# Design review: an antibody Fv against a bacterial HTH hxlR-type domain-containing protein

The starting design is an antibody Fv modelled on a mostly helical, lysine-rich face of a bacterial HTH hxlR-type domain-containing protein. All structures and outcomes here are computed predictions, not measurements.

Target: MIYNKKALFLYHVSFSIVGVKEGSILSKVDSINQECPMEIALNLLSGKWRLKILYYLLKGESIHFNQLQRLLGDITTKVLTAQLRILEEAGIVSRVVYDESPIRVKYSMTDTGKTLIPLMTELCNWGKTYKKSRL

Starting design: VH: QVQLVQSGAEVKKPGASVKVSCKAFGYTFTDDDIHWVRQAPGQGLEWVGWIDPFDGFTNYAQKFQGRVTMTRDTSISTAYMELSRLRSDDTAVYYCARSENFDWALDIWGQGTMVTVSS VL: DIQMTQSPSSVSASVGDRVTIACRASESIFKYLNWYQQRPGKAPQLLIYAASKLQSGVPSRFSGSGSGTDFTLTINSLQPEDFATYYCQQGYSGKPTFGGGTKLEIK

Predicted structure:
């Protein structure tokens, strides 16, 4: 359902017509305390690493930081830490500390985060269909 | 036709290892996960683990952690399950099965591979 | 791990009967519950996914319902080929688990 597609389109067109700087436009949107529902979802899924992080966390029940880093490839520790913090603060990912020797820290999807399953499934299905049509 | 074809029956002694293969046909092997599910004679279904053939990522049932290794060879569209330190209670039919989505619905199953562990 | 409890463990019924099989999860799995049929000597086959959605090729006499922790599989107008064992399976966690099975026998 793309209920706010027109709203998102008009939002971008408005910025282009007014010609304001990106930083100023983003600050104004934040100060209005309103975001298009599509933008909220895209902010959680977008970026070089965010979608892949969510993919592996949805597949695994609980994943060590180092294991997730290896799966992602050339991501740095600093960047992965920042990405997981964003997702944790959004309530999508939880960090679980196991009281073991050595201490083990794992990341997993929250119940709120798991509500992304239908969306991620449809994205994957669309990608599979698109890949076939291009062959 | 989408199908999964498994290797033949195995007879092993306690303490040995077994490696069962599962070859995929009719779909892009790396798109979907392969699960392994076993069934002891007269018993129910027991999930062993899954592998994502794209990158080799695995998830194992706790009961099998440390004894099971799942691998794949994408050049021949084949997944493998290796179970080590076999015991008599590992005697079962081992199935591979495919899931396409995060709901882990197993829509295509192999024919099963009987593994018998006896002294 | 999420525990799945099926009841009854077996049921005897006649061709034409309506049969219901229950499945309970130890915690909410929302709608992520799958049902399988296994005929003797055969691999399981997917019947129902996402609690209520019929897999392609499955007769409409099969239906599923429920959400959260309590789910049912219903077979309307039982046919001879329906005598099999039925399993539920949660697909909510990254480690799927199966119920203990329900054997459906001809009376």
């Amino acid at each position: 359902m793309i209920y706010n597609k027109k709203a998102l389109f008009l939002y971008h067109v408005s910025f282009s017509i007014v010609g304001v700087k990106e930083g100023s436009i983003l600050s104004k949107v934040d100060s209005i305390n309103q975001e298009c529902p599509m933008e909220i979802a895209l902010n959680l899924l977008s970026g070089k690493w965010r979608l892949k992080i969510l993919y592996y966390l949805l597949k695994g029940e609980s994943i060590h930081f180092n294991q997730l880093q290896r799966l992602l490839g050339d991501i740095t520790t600093k960047v992965l830490t920042a990405q997981l913090r964003i997702l944790e603060e959004a309530g999508i990912v939880s960090r679980v500390v196991y009281d073991e020797s050595p201490i083990r820290v794992k990341y997993s999807m929250t119940d709120t985060g798991k509500t992304l399953i239908p969306l991620m499934t449809e994205l994957c299905n669309w990608g599979k269909t698109y890949k076939k049509s291009r062959l | 036709q989408v199908q999964l074809v498994q290797s033949g029956a195995e007879v092993k002694k306690p303490g040995a290892s077994v490696k069962v293969s599962c070859k995929a046909f009719g779909y892009t092997f790396t798109d979907d996960d392969i699960h392994w599910v076993r069934q002891a004679p007269g018993q129910g279904l027991e999930w062993v683990g899954w592998i994502d053939p794209f990158d080799g990522f695995t998830n194992y049932a706790q009961k099998f952690q440390g004894r099971v290794t799942m691998t794949r060879d994408t050049s021949i569209s084949t997944a493998y399950m290796e179970l080590s330190r076999l015991r008599s209670d590992d005697t079962a039919v081992y199935y591979c099965a495919r899931s396409e989505n995060f709901d882990w619905a197993l829509d295509i199953w192999g024919q099963g591979t009987m593994v018998t562990v006896s002294s | 791990d999420i525990q799945m409890t099926q009841s009854p463990s077996s049921v005897s019924a006649s061709v034409g009967d309506r049969v219901t099989i229950a499945c309970r999860a130890s915690e909410s799995i929302f709608k992520y519950l799958n049902w399988y049929q296994q005929r003797p000597g055969k691999a399981p086959q997917l019947l129902i996914y996402a609690a209520s959605k019929l897999q392609s090729g499955v007769p409409s006499r099969f239906s599923g319902s429920g959400s959260g922790t309590d789910f049912t599989l219903t077979i309307n107008s039982l046919q001879p080929e329906d005598f099999a064992t039925y399993y539920c399976q949660q697909g909510y966690s990254g480690k799927p688990t199966f119920g203990g099975g329900t054997k459906l026998e001809i009376k």

Binder residues are marked HC (heavy chain) or LC (light chain) and numbered sequentially along each chain; unmarked residues are the target's.

HC Asp33 and HC Asp52 form salt bridges with Lys59, while HC Trp50 and HC Trp104 lie against it. HC Phe102 reaches a largely hydrophobic patch around Leu58 and Met120, and HC Phe57 covers Tyr56 and Leu71. HC Asp31 pairs with Lys131, HC Asp32 with Lys128, and the light chain meets Asp111, Lys114 and Ile117.

## HC D55S and HC N101Q

These swaps are predicted to be harmless but bring no gain, so the starting design stays. HC Ser55 loses the aspartate's hydrogen bond to Tyr56, while HC Gln101 leaves Thr121 to hydrogen-bond with Tyr55. HC Glu100 also loses a backbone hydrogen bond with Lys128. The changes may roughly cancel.

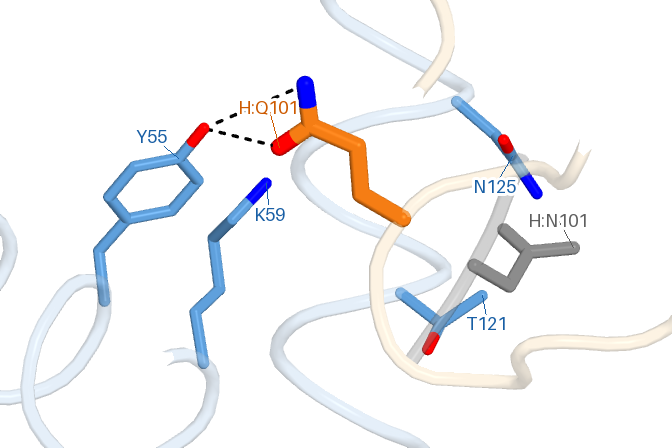
HC N101Q with Tyr55, Lys59, Thr121 and Asn125, showing the old side chain in gray, the new in orange and target residues in blue. Here and below, any dashes link polar atoms that lie close in one sampled model; some don't hold up in repeat predictions, and the text doesn't count them.

## HC D31Y and LC Y92H

This candidate comes out behind in the prediction. It replaces the salt-bridge partner of Lys131 and the tyrosine that hydrogen-bonds to Asp111. The complex cannot be modelled reliably, so contacts do not explain the loss.

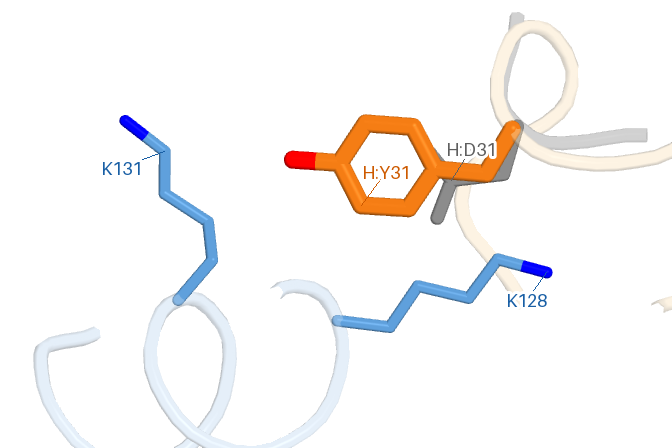
HC D31Y beside Lys128 and Lys131.

## HC W50Y and HC N101L

The pair is predicted to be harmful. It shrinks the ring against Lys59 and makes the polar neighbour of Thr121 hydrophobic. Either could matter, but the binder's new placement is uncertain.

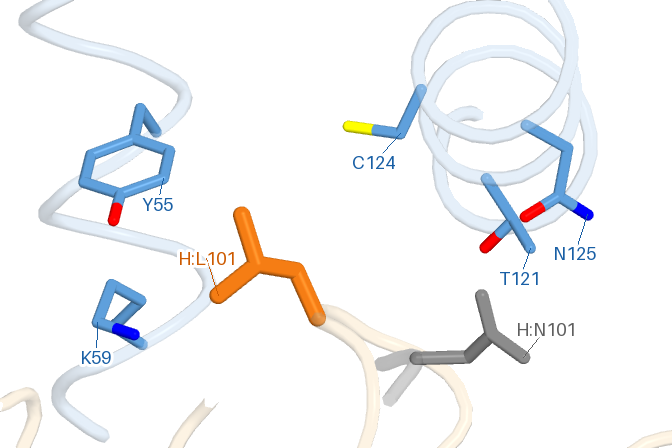
HC N101L among Tyr55, Lys59, Thr121, Cys124 and Asn125.

## HC D31W

This swap is a predicted gain and is carried forward. HC Trp31 gives up the salt bridge to Lys131 and lies across Lys128, Lys131 and Lys132, while HC Phe102 loses contact with Cys124. Lysines have long hydrocarbon stems, and covering them probably outweighs an exposed charge pair.

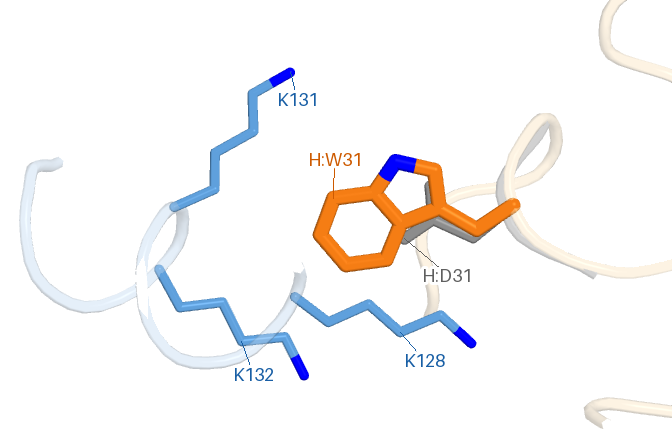
HC D31W with Lys128, Lys131 and Lys132.

## HC E100W and HC N101Y

Against the best design so far, this is a large predicted loss. Bulky aromatics replace a glutamate at the edge of Lys128 and an asparagine resting on Thr121. They may crowd the CDR-H3 loop, though no dependable structure shows this.

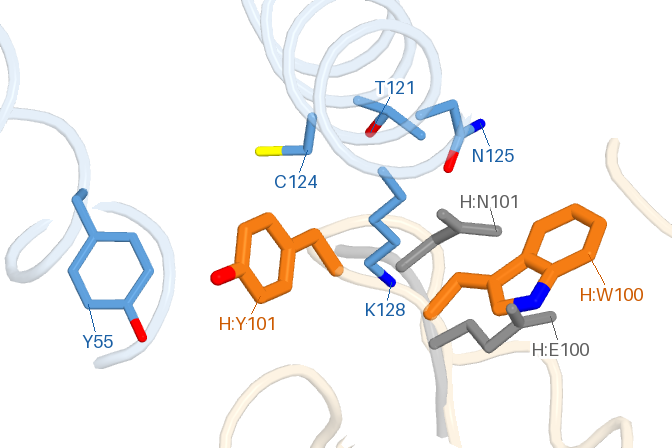
HC E100W and HC N101Y near Tyr55, Thr121, Asn125 and Lys128.

## HC D32A and HC E100D

The candidate falls far behind in the prediction, with no trustworthy placement. Alanine cannot keep the salt bridge from HC Asp32 to Lys128, and the other swap shortens a second acid near that lysine. Weaker charge pairing is a plausible cause.

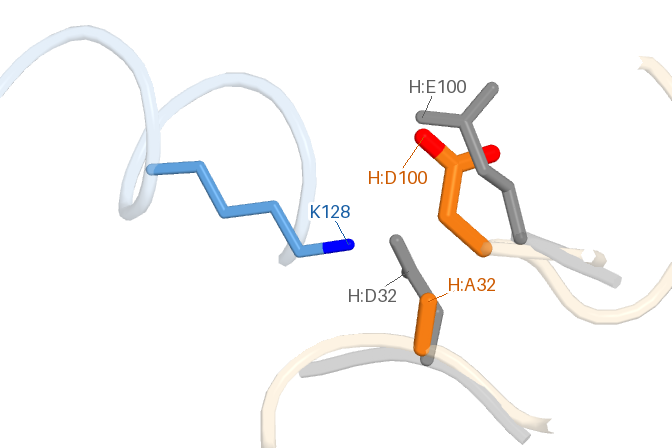
HC D32A and HC E100D around Lys128.

## HC W31D and LC K95P

Together these are predicted to be damaging. HC Asp31 regains its salt bridge to Lys131 but covers less of the lysine cluster. LC Pro95, like the lysine it replaces, only grazes Glu61. Elsewhere, HC Trp104 leaves Lys59 and HC Phe102 regains Cys124. Undoing the earlier gain could explain the loss, though the proline may contribute.

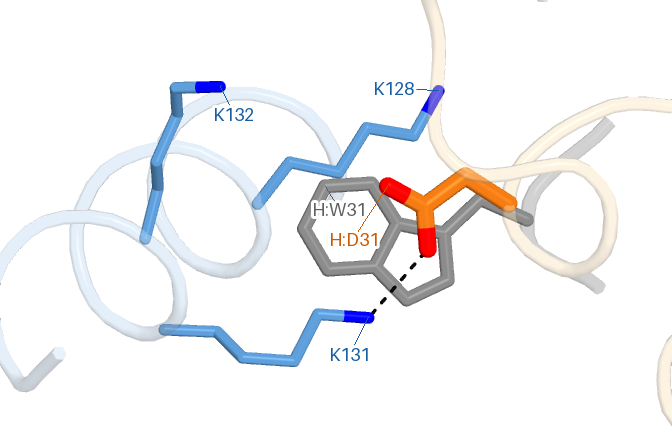
HC W31D beside Lys128, Lys131 and Lys132.

## HC W104R and LC Y92L

This candidate comes out ahead in the prediction, and both swaps join HC Trp31 in the best design so far. Where tryptophan rests on Lys59, HC Arg104 hydrogen-bonds to the backbone of Leu58 and Lys59. These residues end a helix, where free carbonyls likely suit arginine's donors. LC Leu92 stays against Lys114 but loses the hydrogen bonds to it and to Asp111. Neither swap is tested alone, so the credit cannot be divided.

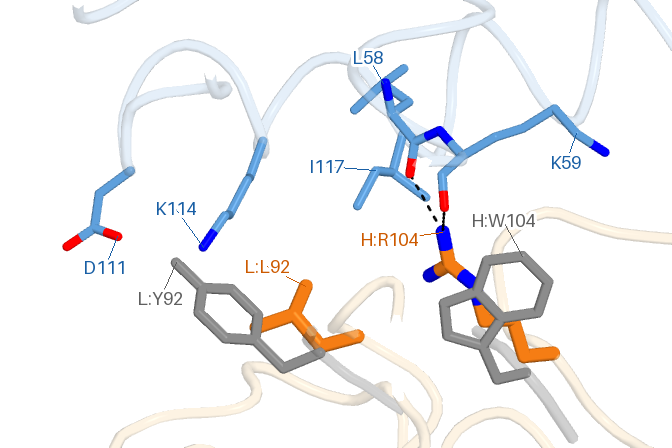
HC W104R and LC Y92L with Leu58, Lys59, Asp111, Lys114 and Ile117.

## HC D52F and HC F102L

The result is a large predicted gain, and both swaps are kept. HC Phe52 trades a salt bridge with Lys59 for packing across Tyr55, Tyr56 and Lys59, leaving HC Asp33 to pair with the charge. The smaller HC Leu102 keeps Leu58, Lys59 and Met120 but releases Tyr55 and Thr121. The swaps may cooperate, one ring taking over Tyr55 as the other leaves.

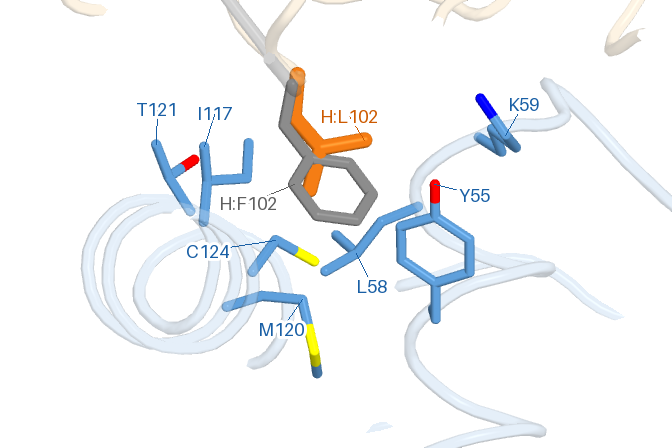
HC F102L among Tyr55, Leu58, Lys59, Met120 and Thr121.

## HC T58V

This swap is predicted to be tolerated, without benefit, and is not kept. Threonine only brushes Gln67, and valine finds no lasting partner, which suggests a peripheral position. HC Phe52 loses its Tyr56 contact at no evident cost.

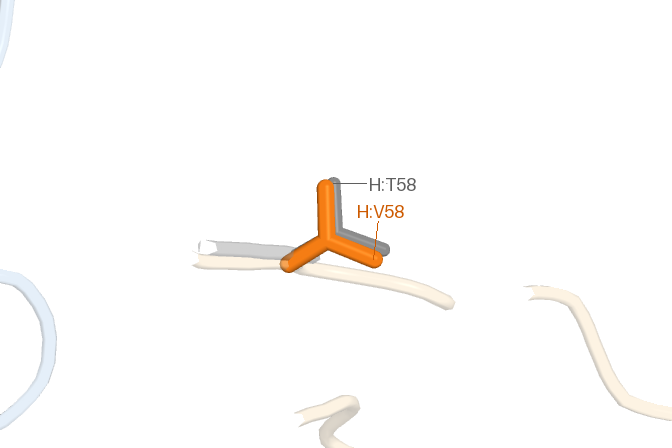
HC T58V, with no target residue near enough to draw.

## HC D32G and LC Y32F

A predicted loss follows from this pair. HC Gly32 forfeits the salt bridge to Lys128, and HC Leu102 slips off Met120. LC Phe32 meets Ile117 as the tyrosine does, so the missing acid seems the likelier cause.

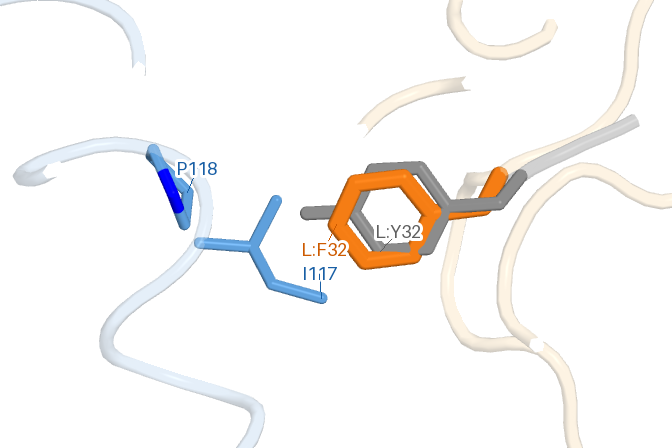
LC Y32F next to Ile117 and Pro118.

## HC F57I

On its own, this swap is predicted to be harmful. The phenylalanine spans Tyr56, Lys59, Gly60, Ile63 and Leu71, whereas isoleucine retains only Leu71. HC Phe52 also loses Tyr55 and Tyr56, and HC Asp55 its packing against Tyr56. The broad ring appears both to cover the target and to support its neighbours.

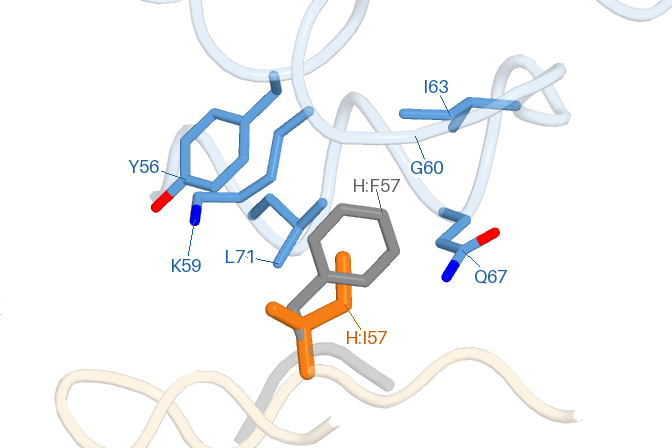
HC F57I with Tyr56, Lys59, Gly60, Ile63, Gln67 and Leu71.

## HC D33E and HC W50M

The prediction puts this candidate behind the best design so far. HC Glu33 preserves the salt bridge to Lys59, but HC Met50 loses the tryptophan's contact there. HC Phe52 and HC Phe57 come away from Tyr56, and HC Leu102 from Lys59, suggesting that the whole cluster loosens.

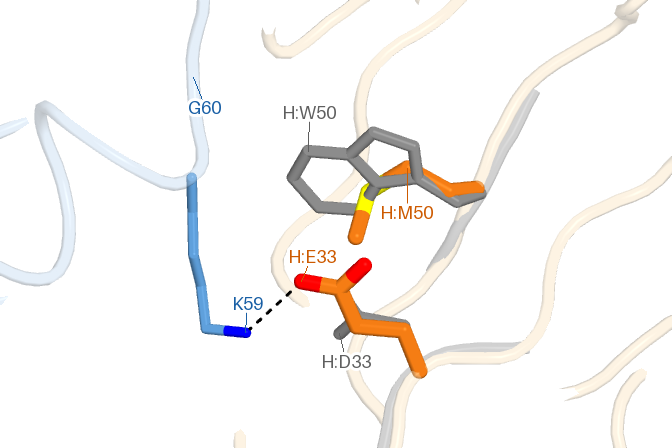
HC D33E and HC W50M beside Lys59 and Gly60.

## HC D33E and LC G94N

These swaps are predicted to be severely damaging, and the binder has no reliable position. HC Asp33 pairs with Lys59, while LC Gly94 lies just off Lys59, Gly60 and Glu61. Asparagine may lack room there or distort the loop, but the longer acid could share the blame.

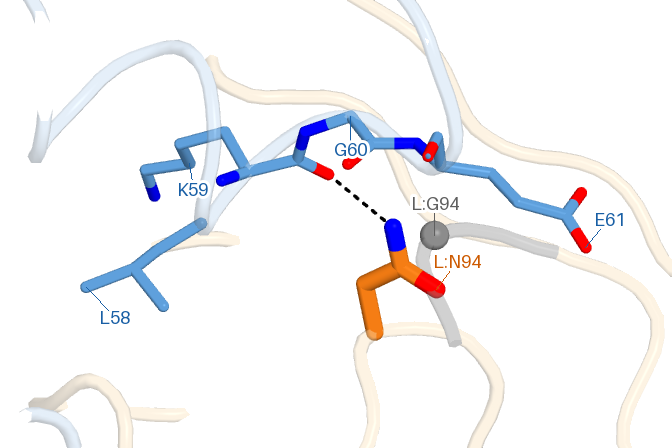
LC G94N near Leu58, Lys59, Gly60 and Glu61.

## HC F52L and HC L102I

This pair comes out far behind in the prediction. HC Leu52 loses Tyr56 and only skims Tyr55 and Lys59. HC Ile102 keeps Leu58 and Met120 but exchanges Lys59 for Ile117, and HC Phe57 also leaves Lys59. Both replacements are hydrophobic, so size and shape around that lysine probably matter.

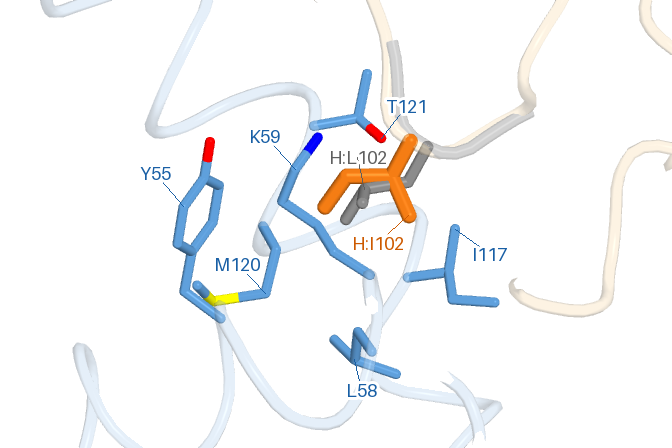
HC L102I among Tyr55, Leu58, Lys59, Ile117 and Met120.

## HC F57L and HC R104Y

The predicted loss is large. HC Leu57 keeps only Tyr56 and Leu71, and HC Tyr104 hydrogen-bonds to the backbone of Lys59 but not Leu58. HC Asp55 gains Leu71, while LC Phe30 loses Lys114. Reduced coverage of the helix end is a likely cause.

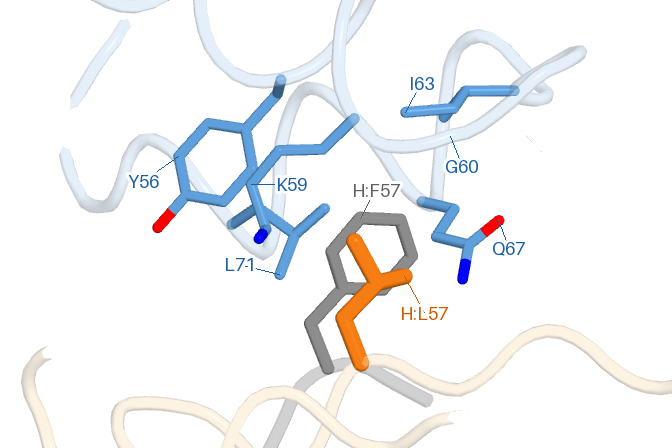
HC F57L with Tyr56, Lys59, Gly60, Ile63, Gln67 and Leu71.

## HC D31W, D52F, F102L and W104R with LC Y92L

The best design overall carries these swaps. It comes out far ahead of the start in the prediction, with a confidently modelled interface.

Final design: VH: QVQLVQSGAEVKKPGASVKVSCKAFGYTFTWDDIHWVRQAPGQGLEWVGWIFPFDGFTNYAQKFQGRVTMTRDTSISTAYMELSRLRSDDTAVYYCARSENLDRALDIWGQGTMVTVSS VL: DIQMTQSPSSVSASVGDRVTIACRASESIFKYLNWYQQRPGKAPQLLIYAASKLQSGVPSRFSGSGSGTDFTLTINSLQPEDFATYYCQQGLSGKPTFGGGTKLEIK

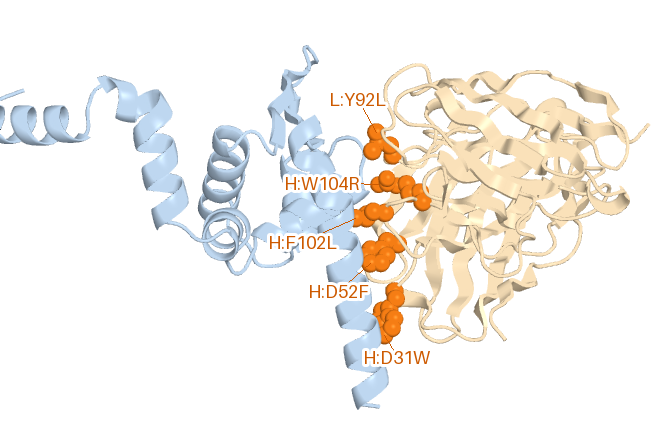
The final complex, with the target pale blue, the binder pale orange and side chains that differ from the start as orange spheres.

## What this target wants from a binder

The predictions favor enclosing Lys59 and its neighbours: aromatic rings at HC Trp50, HC Phe52 and HC Phe57, an acid at HC Asp33, an aliphatic side chain at HC Leu102 and hydrogen-bond donors for the target backbone at HC Arg104. At the lysine cluster, they favor HC Trp31 across the stems and HC Asp32 paired with Lys128. LC Phe30, LC Tyr32 and LC Leu92 add packing around Lys114 and Ile117. Of these preferences, only HC Trp31 and HC Phe57 rest on single swaps; the rest are inferred from pairs or contacts.

The predictions argue against replacing the central rings with aliphatic side chains or removing the acid at HC Asp32. Candidates with leucine or tyrosine in place of HC Asn101, or asparagine in place of LC Gly94, also fall behind, though each carries another swap. Overall, the modelled lysines appear best served by close packing alongside a well-placed acid.